# A minibinder on the helical face of a B12-binding domain

The binder covers a mostly helical surface, a mix of hydrophobic and charged side chains, on the B12-binding N-terminal domain-containing protein from Methanolobus. All structures and outcomes here come from computation, not from experiment.

Target: MNPTKEEIFDKAKHAVMDLDEIAVEKIAYEALEAGVSPVELIELGFVEGMKAVGDLFEEGKSQLAEIFEASHIVESGINVLRPAIMGSKNNVCLFGNLVVGM

Starting binder: GLSYHAHMGVTKDADGRGSQTLDFRVREGGLSVSVRVETTDDDRAYPILLDAVRRIDRAVARFPPARQRVLRRAIRRLMDSLFAALRRVLL

The two are predicted to dock like this:
């Protein structure tokens, strides 16, 4: 039985929330096998997981370290997807230069 | 007033060795948390940066709960902005 696109996105979201690097990589491979768009997996799976971890942090239910670990794990999933995206993007530094407020 | 600043970058020295920095500062209503880390050890960069982030978590935890909520909101706004910038580069 092949998982639906929505099942793959949900699994990816939860794998990120669980800080499960092996699962994130396996789901990236599964998405490629199922013909799921790498961009959609990133936006609807991995990014949604990052948002969920951020929500937990703001509520005091998780720590900043968990957000940092999750972003590192998402990077590993993106590396699995990168050949299918056709050409590499520049390396992206986490927590780039940003000044907000005074 | 509210202000916060974050910088994370990679630079190479004359020998081709990379360095990674995390400079994280948040100020909100007279409250501040700041951590600065710099490392040239590529094999140990991630654990060193993670330890710095854990120091930020410990610093926030020393504040009363109401002030922690203010700091967490400011940190989350910074994180949202950084993730938006990351998404634009990837897509």
């Amino acid at each position: 039985m092949n998982p639906t696109k929505e099942e793959i996105f949900d699994k990816a979201k939860h794998a990120v929330m669980d800080l499960d690097e092996i699962a994130v990589e396996k789901i990236a491979y599964e998405a490629l096998e199922a013909g799921v768009s790498p961009v959609e997996l990133i936006e609807l799976g991995f990014v949604e997981g990052m948002k969920a971890v951020g929500d937990l942090f703001e509520e005091g239910k998780s720590q900043l370290a968990e957000i940092f670990e999750a972003s590192h794990i998402v990077e590993s999933g993106i590396n699995v997807l990168r050949p299918a995206i056709m050409g590499s993007k520049n390396n992206v530094c986490l927590f780039g230069n940003l000044v907000v407020g005074m | 007033g509210l202000s916060y600043h974050a910088h994370m970058g990679v630079t190479k020295d004359a020998d081709g060795r990379g360095s990674q920095t995390l400079d994280f500062r948040v100020r909100e209503g007279g409250l501040s948390v700041s951590v600065r880390v710099e490392t040239t050890d590529d094999d140990r960069a991630y654990p060193i940066l993670l330890d710095a982030v854990r120091r930020i978590d410990r610093a926030v935890a020393r504040f009363p709960p109401a002030r922690q909520r203010v700091l967490r909101r400011a940190i989350r706004r910074l994180m949202d902005s950084l993730f938006a910038a990351l998404r634009r580069v990837l897509l």

The 91-residue binder meets this surface mainly through two helices. Each variant is made from, and compared with, the best design so far, and only mutations that improve on it are carried forward.

## Helix 2 and the neighboring strand

Does R72->L reduce how well the binder holds the target? No, the predicted hold is about the same. In binder helix 2, R72 hydrogen-bonds to the backbone of target F57 and S62 and rests against F57 and G60. Leucine keeps only the F57 contact and the pose shifts, so those hydrogen bonds appear dispensable.

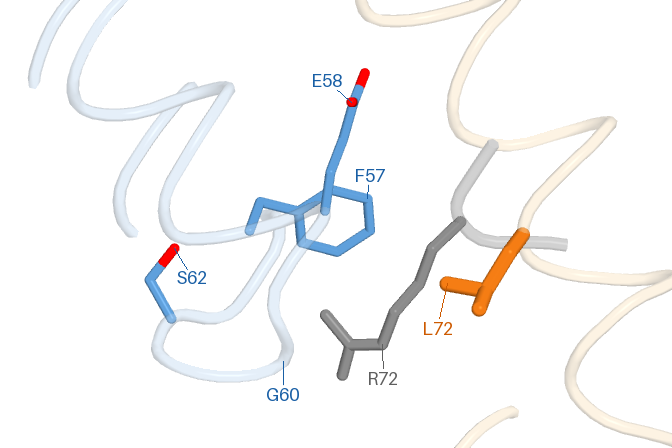
R72->L, with the old side chain in gray, the new one in orange, and target F57, E58, G60 and S62 in blue. The close-ups each come from a single predicted structure, whose polar contacts are dashed; only those that persist from model to model count as bonds in the text.

Does R87->L tend to improve or spoil binding? It is predicted to improve it, and the mutation is kept. Late in helix 2, arginine forms a salt bridge with target E43, whereas leucine only grazes target I42, V47 and I78. A nonpolar residue may suit these neighbors, and the shifted pose also brings binder F83 against target V74.

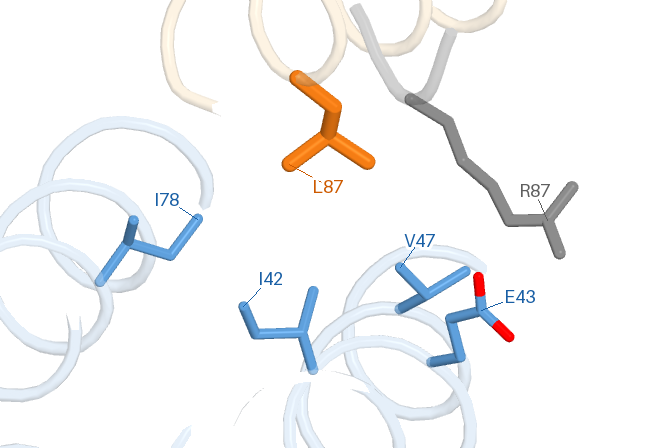
R87->L among target I42, E43, V47 and I78.

Is R72->G likely to strengthen binding? No, predicted binding is far weaker. Glycine loses arginine's hydrogen bonds and hardly reaches target F57, and the pose moves. Since leucine is tolerated here, the likely cost is lost packing against F57, or a more flexible helix.

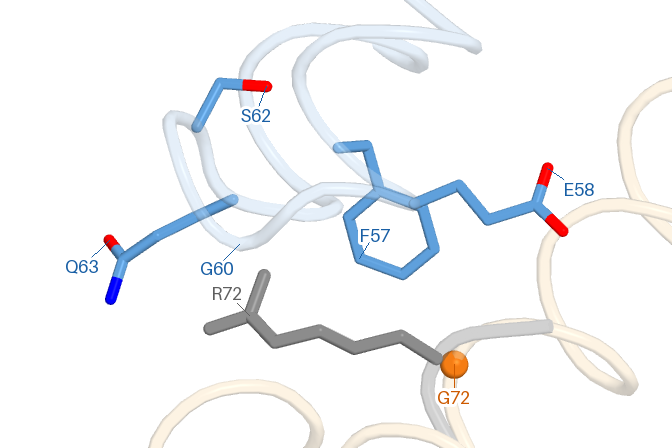
R72->G beside target F57, E58, G60, S62 and Q63.

Does R76->L/L90->E strengthen binding? No, modelled binding gets much weaker. In helix 2, R76 forms salt bridges with target D55 and E58 and hydrogen bonds to the target backbone, none of which leucine can make. Farther along, binder E90 trades leucine's packing against target E75 and I78 for a salt bridge with target R82. The pose shifts, and neither mutation can be blamed alone.

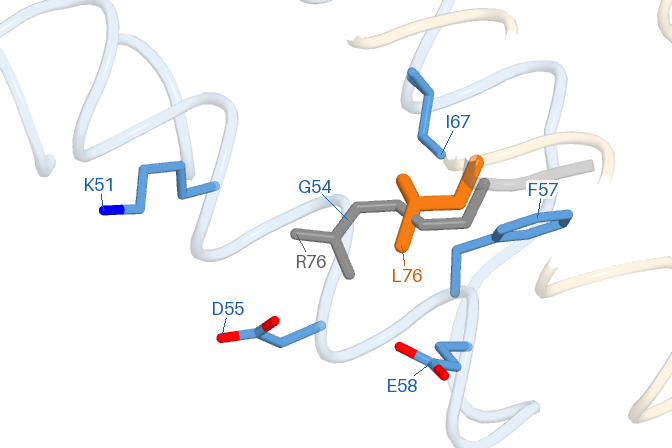
R76->L facing target K51, G54, D55, F57, E58 and I67.

Does G18->R/I75->L weaken or strengthen the binder's grip? It strengthens the predicted grip, and both mutations are kept. On strand 2, where glycine has no steady contact, R18 forms a salt bridge with target E75. In helix 2, L75 touches target F57 and L64 just as isoleucine does. The new charge pair is a plausible cause, but the pose also changes and neither mutation is tested separately.

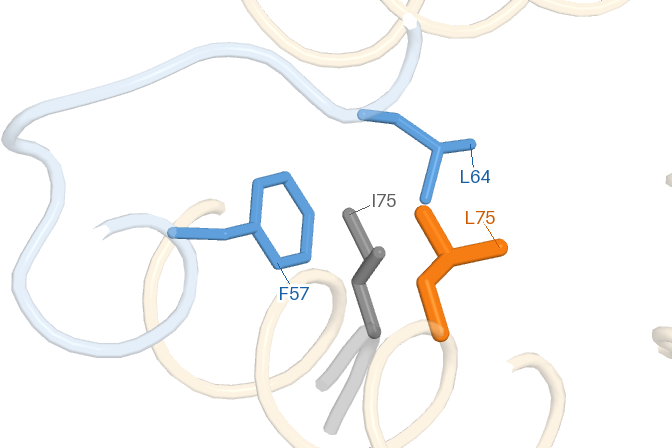
I75->L next to target F57 and L64.

Does L78->M loosen the binder's hold? No, the computed hold becomes much firmer, making this the best design so far. Leucine at this helix 2 position has no steady target contact, and the flexible methionine only brushes target L64. So light a contact does not explain so large a gain.

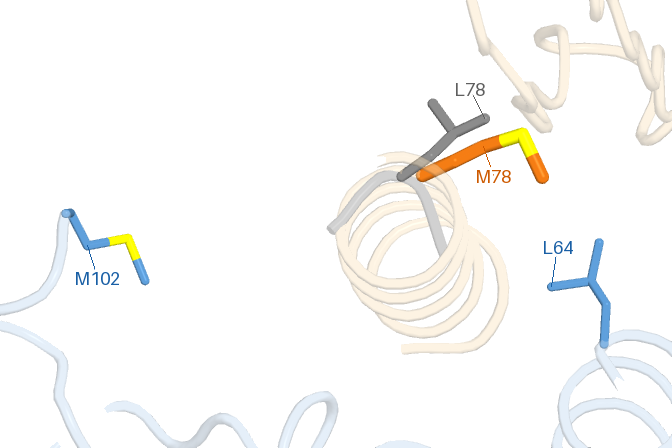
L78->M with target L64 and M102.

## Helix 1 and the strands

Does L50->I tend to help or harm binding? It seems to do neither in the prediction. In helix 1, leucine lies against target A65, F68 and E69, and the equally hydrophobic isoleucine retains the first two. Binder R54 also loses its salt bridge with target E69, at no evident cost.

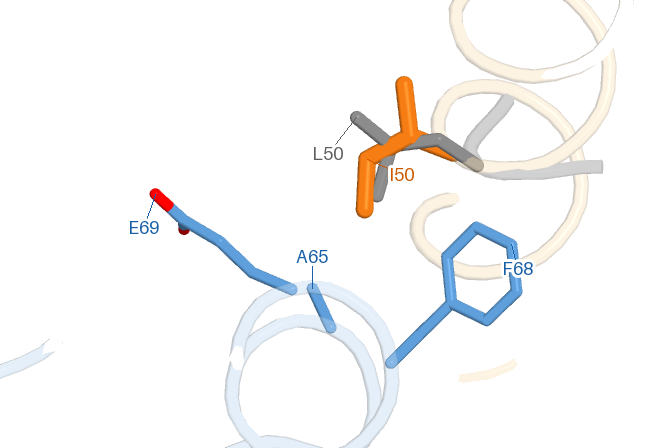
L50->I beside target A65, F68 and E69.

Is S3->D/Y46->F likely to strengthen binding? No, it is predicted to be neutral. Neither serine nor aspartate at position 3, on strand 1, makes steady contact. In helix 1, phenylalanine meets target F68 and H72 as tyrosine does, suggesting that the hydroxyl adds little.

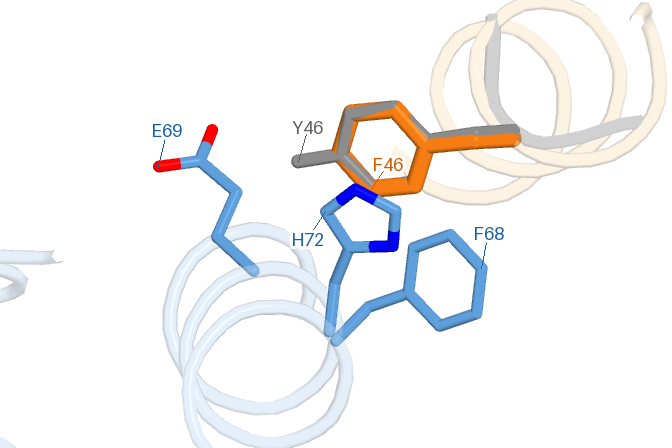
Y46->F near target F68, E69 and H72.

Does Q20->W strengthen binding? No, computed binding stays about the same. Neither glutamine nor tryptophan at this strand 2 position engages the target consistently, so the large ring apparently adds no useful packing.

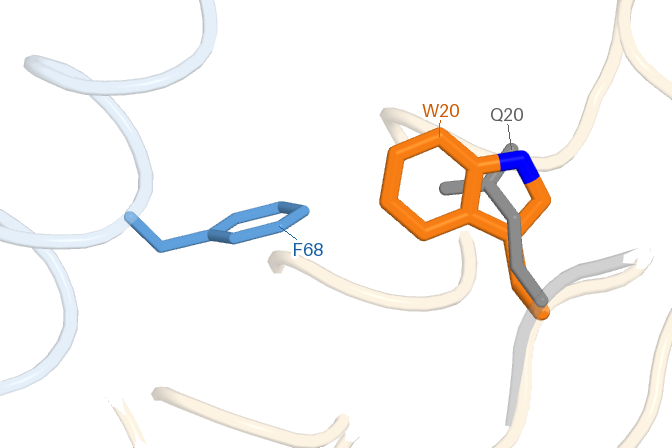
Q20->W shown with target F68.

## Where the two helices meet the target

Does R76->P weaken or strengthen the grip? It greatly weakens the predicted grip. Proline touches target F57 but gives up arginine's salt bridges with target D55 and E58 and its hydrogen bond to the G54 backbone. Lost charge pairing would fit both replacements at this position, though proline may also distort helix 2.

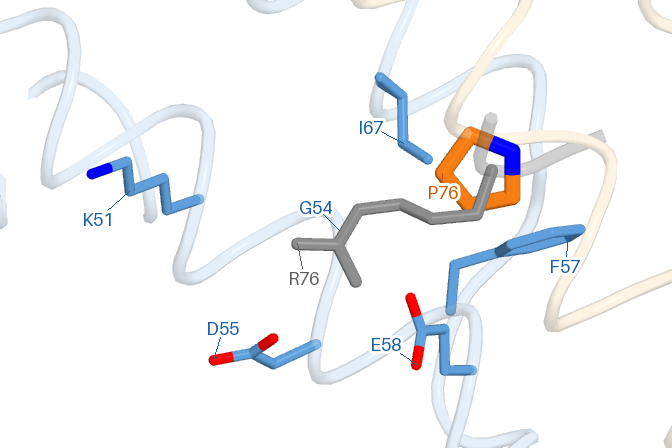
R76->P opposite target K51, G54, D55, F57, E58 and I67.

Does V53->L reduce the binder's hold? Yes, the modelled hold is reduced. Both residues sit against target L64, A65 and F68 from helix 1, but the salt bridges from binder R18 and R54 to target E75 and E69 disappear. The extra bulk may crowd a snug site and disturb contacts elsewhere.

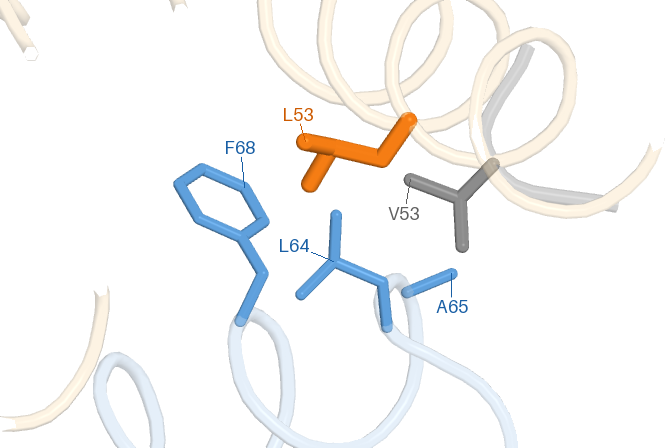
V53->L against target L64, A65 and F68.

Does D57->F tend to improve or spoil binding? It is predicted to spoil it badly. In helix 1, binder D57 touches target Q63 and L64 and hydrogen-bonds to the backbone of L64 and A65. Phenylalanine keeps only the packing against L64. The pose shifts and binder M8 and Y46 lose target F68, perhaps because the rigid ring does not fit.

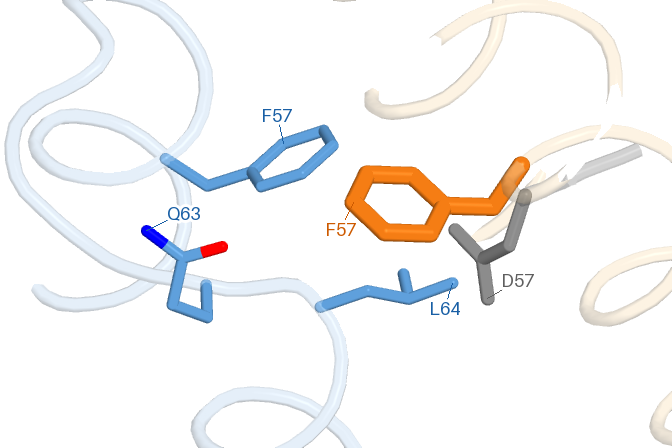
D57->F near target F57, Q63 and L64, with the old binder laid onto the new pose.

Is L82->M likely to strengthen binding? No, the expected effect is neutral. In helix 2, leucine leans on target F68, while methionine only skims F68 and S71. Close packing from this position seems to contribute little.

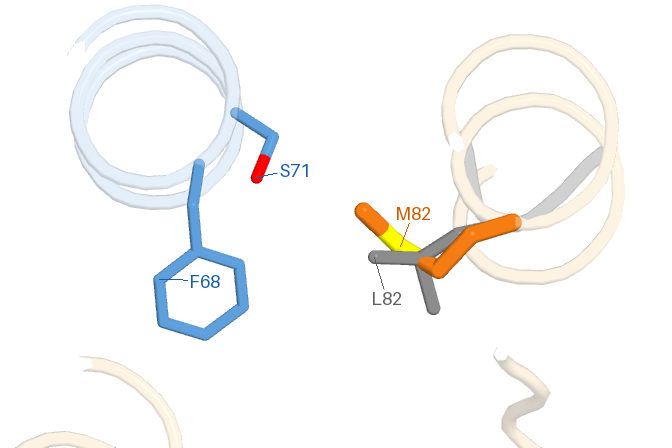
L82->M beside target F68 and S71.

Does D57->M strengthen binding? No, predicted binding is about the same. Like phenylalanine, methionine loses aspartate's hydrogen bonds, but it settles against both F57 and L64 of the target. Hydrophobic packing by a flexible chain may compensate, which suggests that the lost bonds alone do not account for the phenylalanine result.

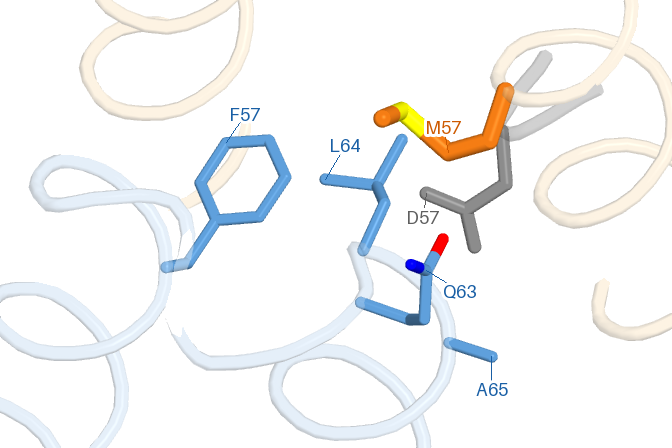
D57->M among target F57, Q63, L64 and A65.

Does F83->L weaken or strengthen the grip? Neither, as the computed grip is essentially unchanged. In helix 2, phenylalanine contacts target V47, M50 and V74, while leucine keeps M50 and picks up target M102. A smaller hydrophobic side chain appears sufficient.

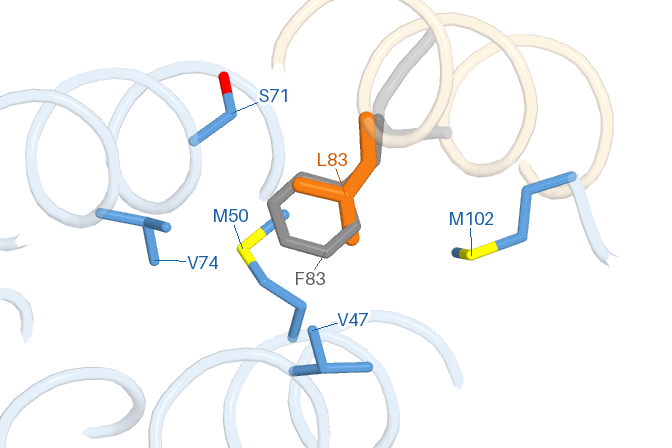
F83->L with target V47, M50, S71, V74 and M102.

Does Y46->I/V53->F reduce the hold on the target? Yes, the predicted hold falls sharply. Both helix 1 positions keep their target partners, but the pose shifts, separating binder M8 from target F68 and binder R18 from target E75. Crowding at position 53 would agree with V53->L, although the loss of the ring at 46 may contribute.

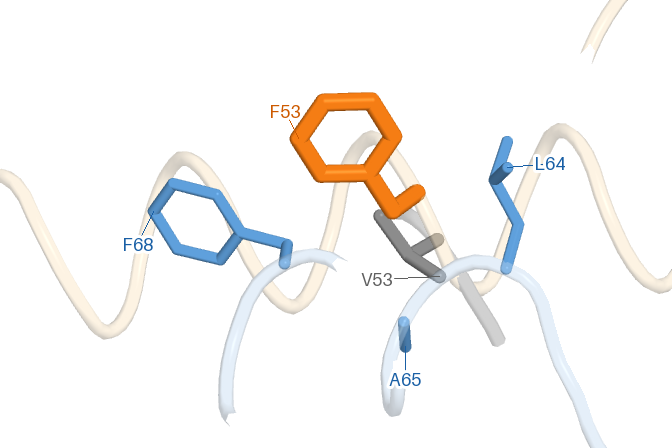
V53->F facing target L64, A65 and F68.

Does R72->M tend to improve or spoil binding? It seems to do neither in the model. Methionine lacks arginine's hydrogen bonds but lies against target F57 and E58. Together with the leucine and glycine variants, this suggests that covering F57 matters more here than carrying a charge.

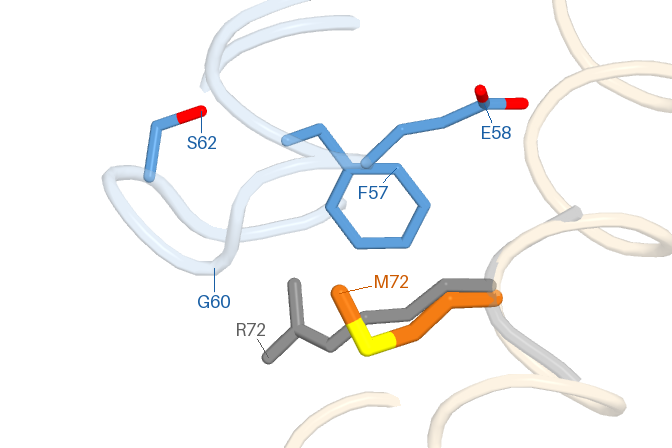
R72->M beside target F57, E58, G60 and S62.

## The whole interface

The best design overall carries G18->R/I75->L/L78->M/R87->L. It is predicted to bind far better than the starting binder, and its interface is modelled with confidence.

Final binder: GLSYHAHMGVTKDADGRRSQTLDFRVREGGLSVSVRVETTDDDRAYPILLDAVRRIDRAVARFPPARQRVLRRALRRMMDSLFAALLRVLL

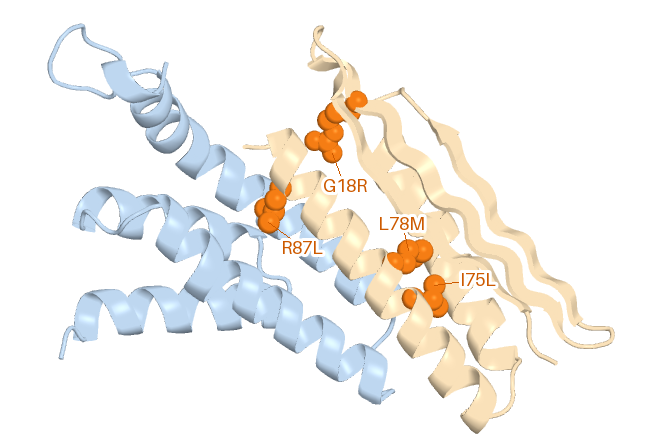
The final complex, with the target in pale blue, the binder in pale orange, and side chains that differ from the start as orange spheres.

The predictions favor a hydrophobic center over target L64, A65 and F68, supplied largely by helix 1. That means a small valine at binder position 53, leucine or isoleucine at 50, and tyrosine or phenylalanine at 46. Position 57 accepts either an aspartate that bonds to the target backbone or a flexible methionine.

On helix 2, they favor R76 facing target D55 and E58, and a side chain at 72 long enough to cover target F57. They also favor methionine at 78, phenylalanine or leucine at 83, and leucine over arginine at 87. Binder R18, which reaches target E75, and binder L75 are supported only as a pair.

The changes to avoid, on these predictions, are extra bulk at binder position 53, phenylalanine at 57, glycine at 72, and the loss of arginine at 76, most clearly to proline.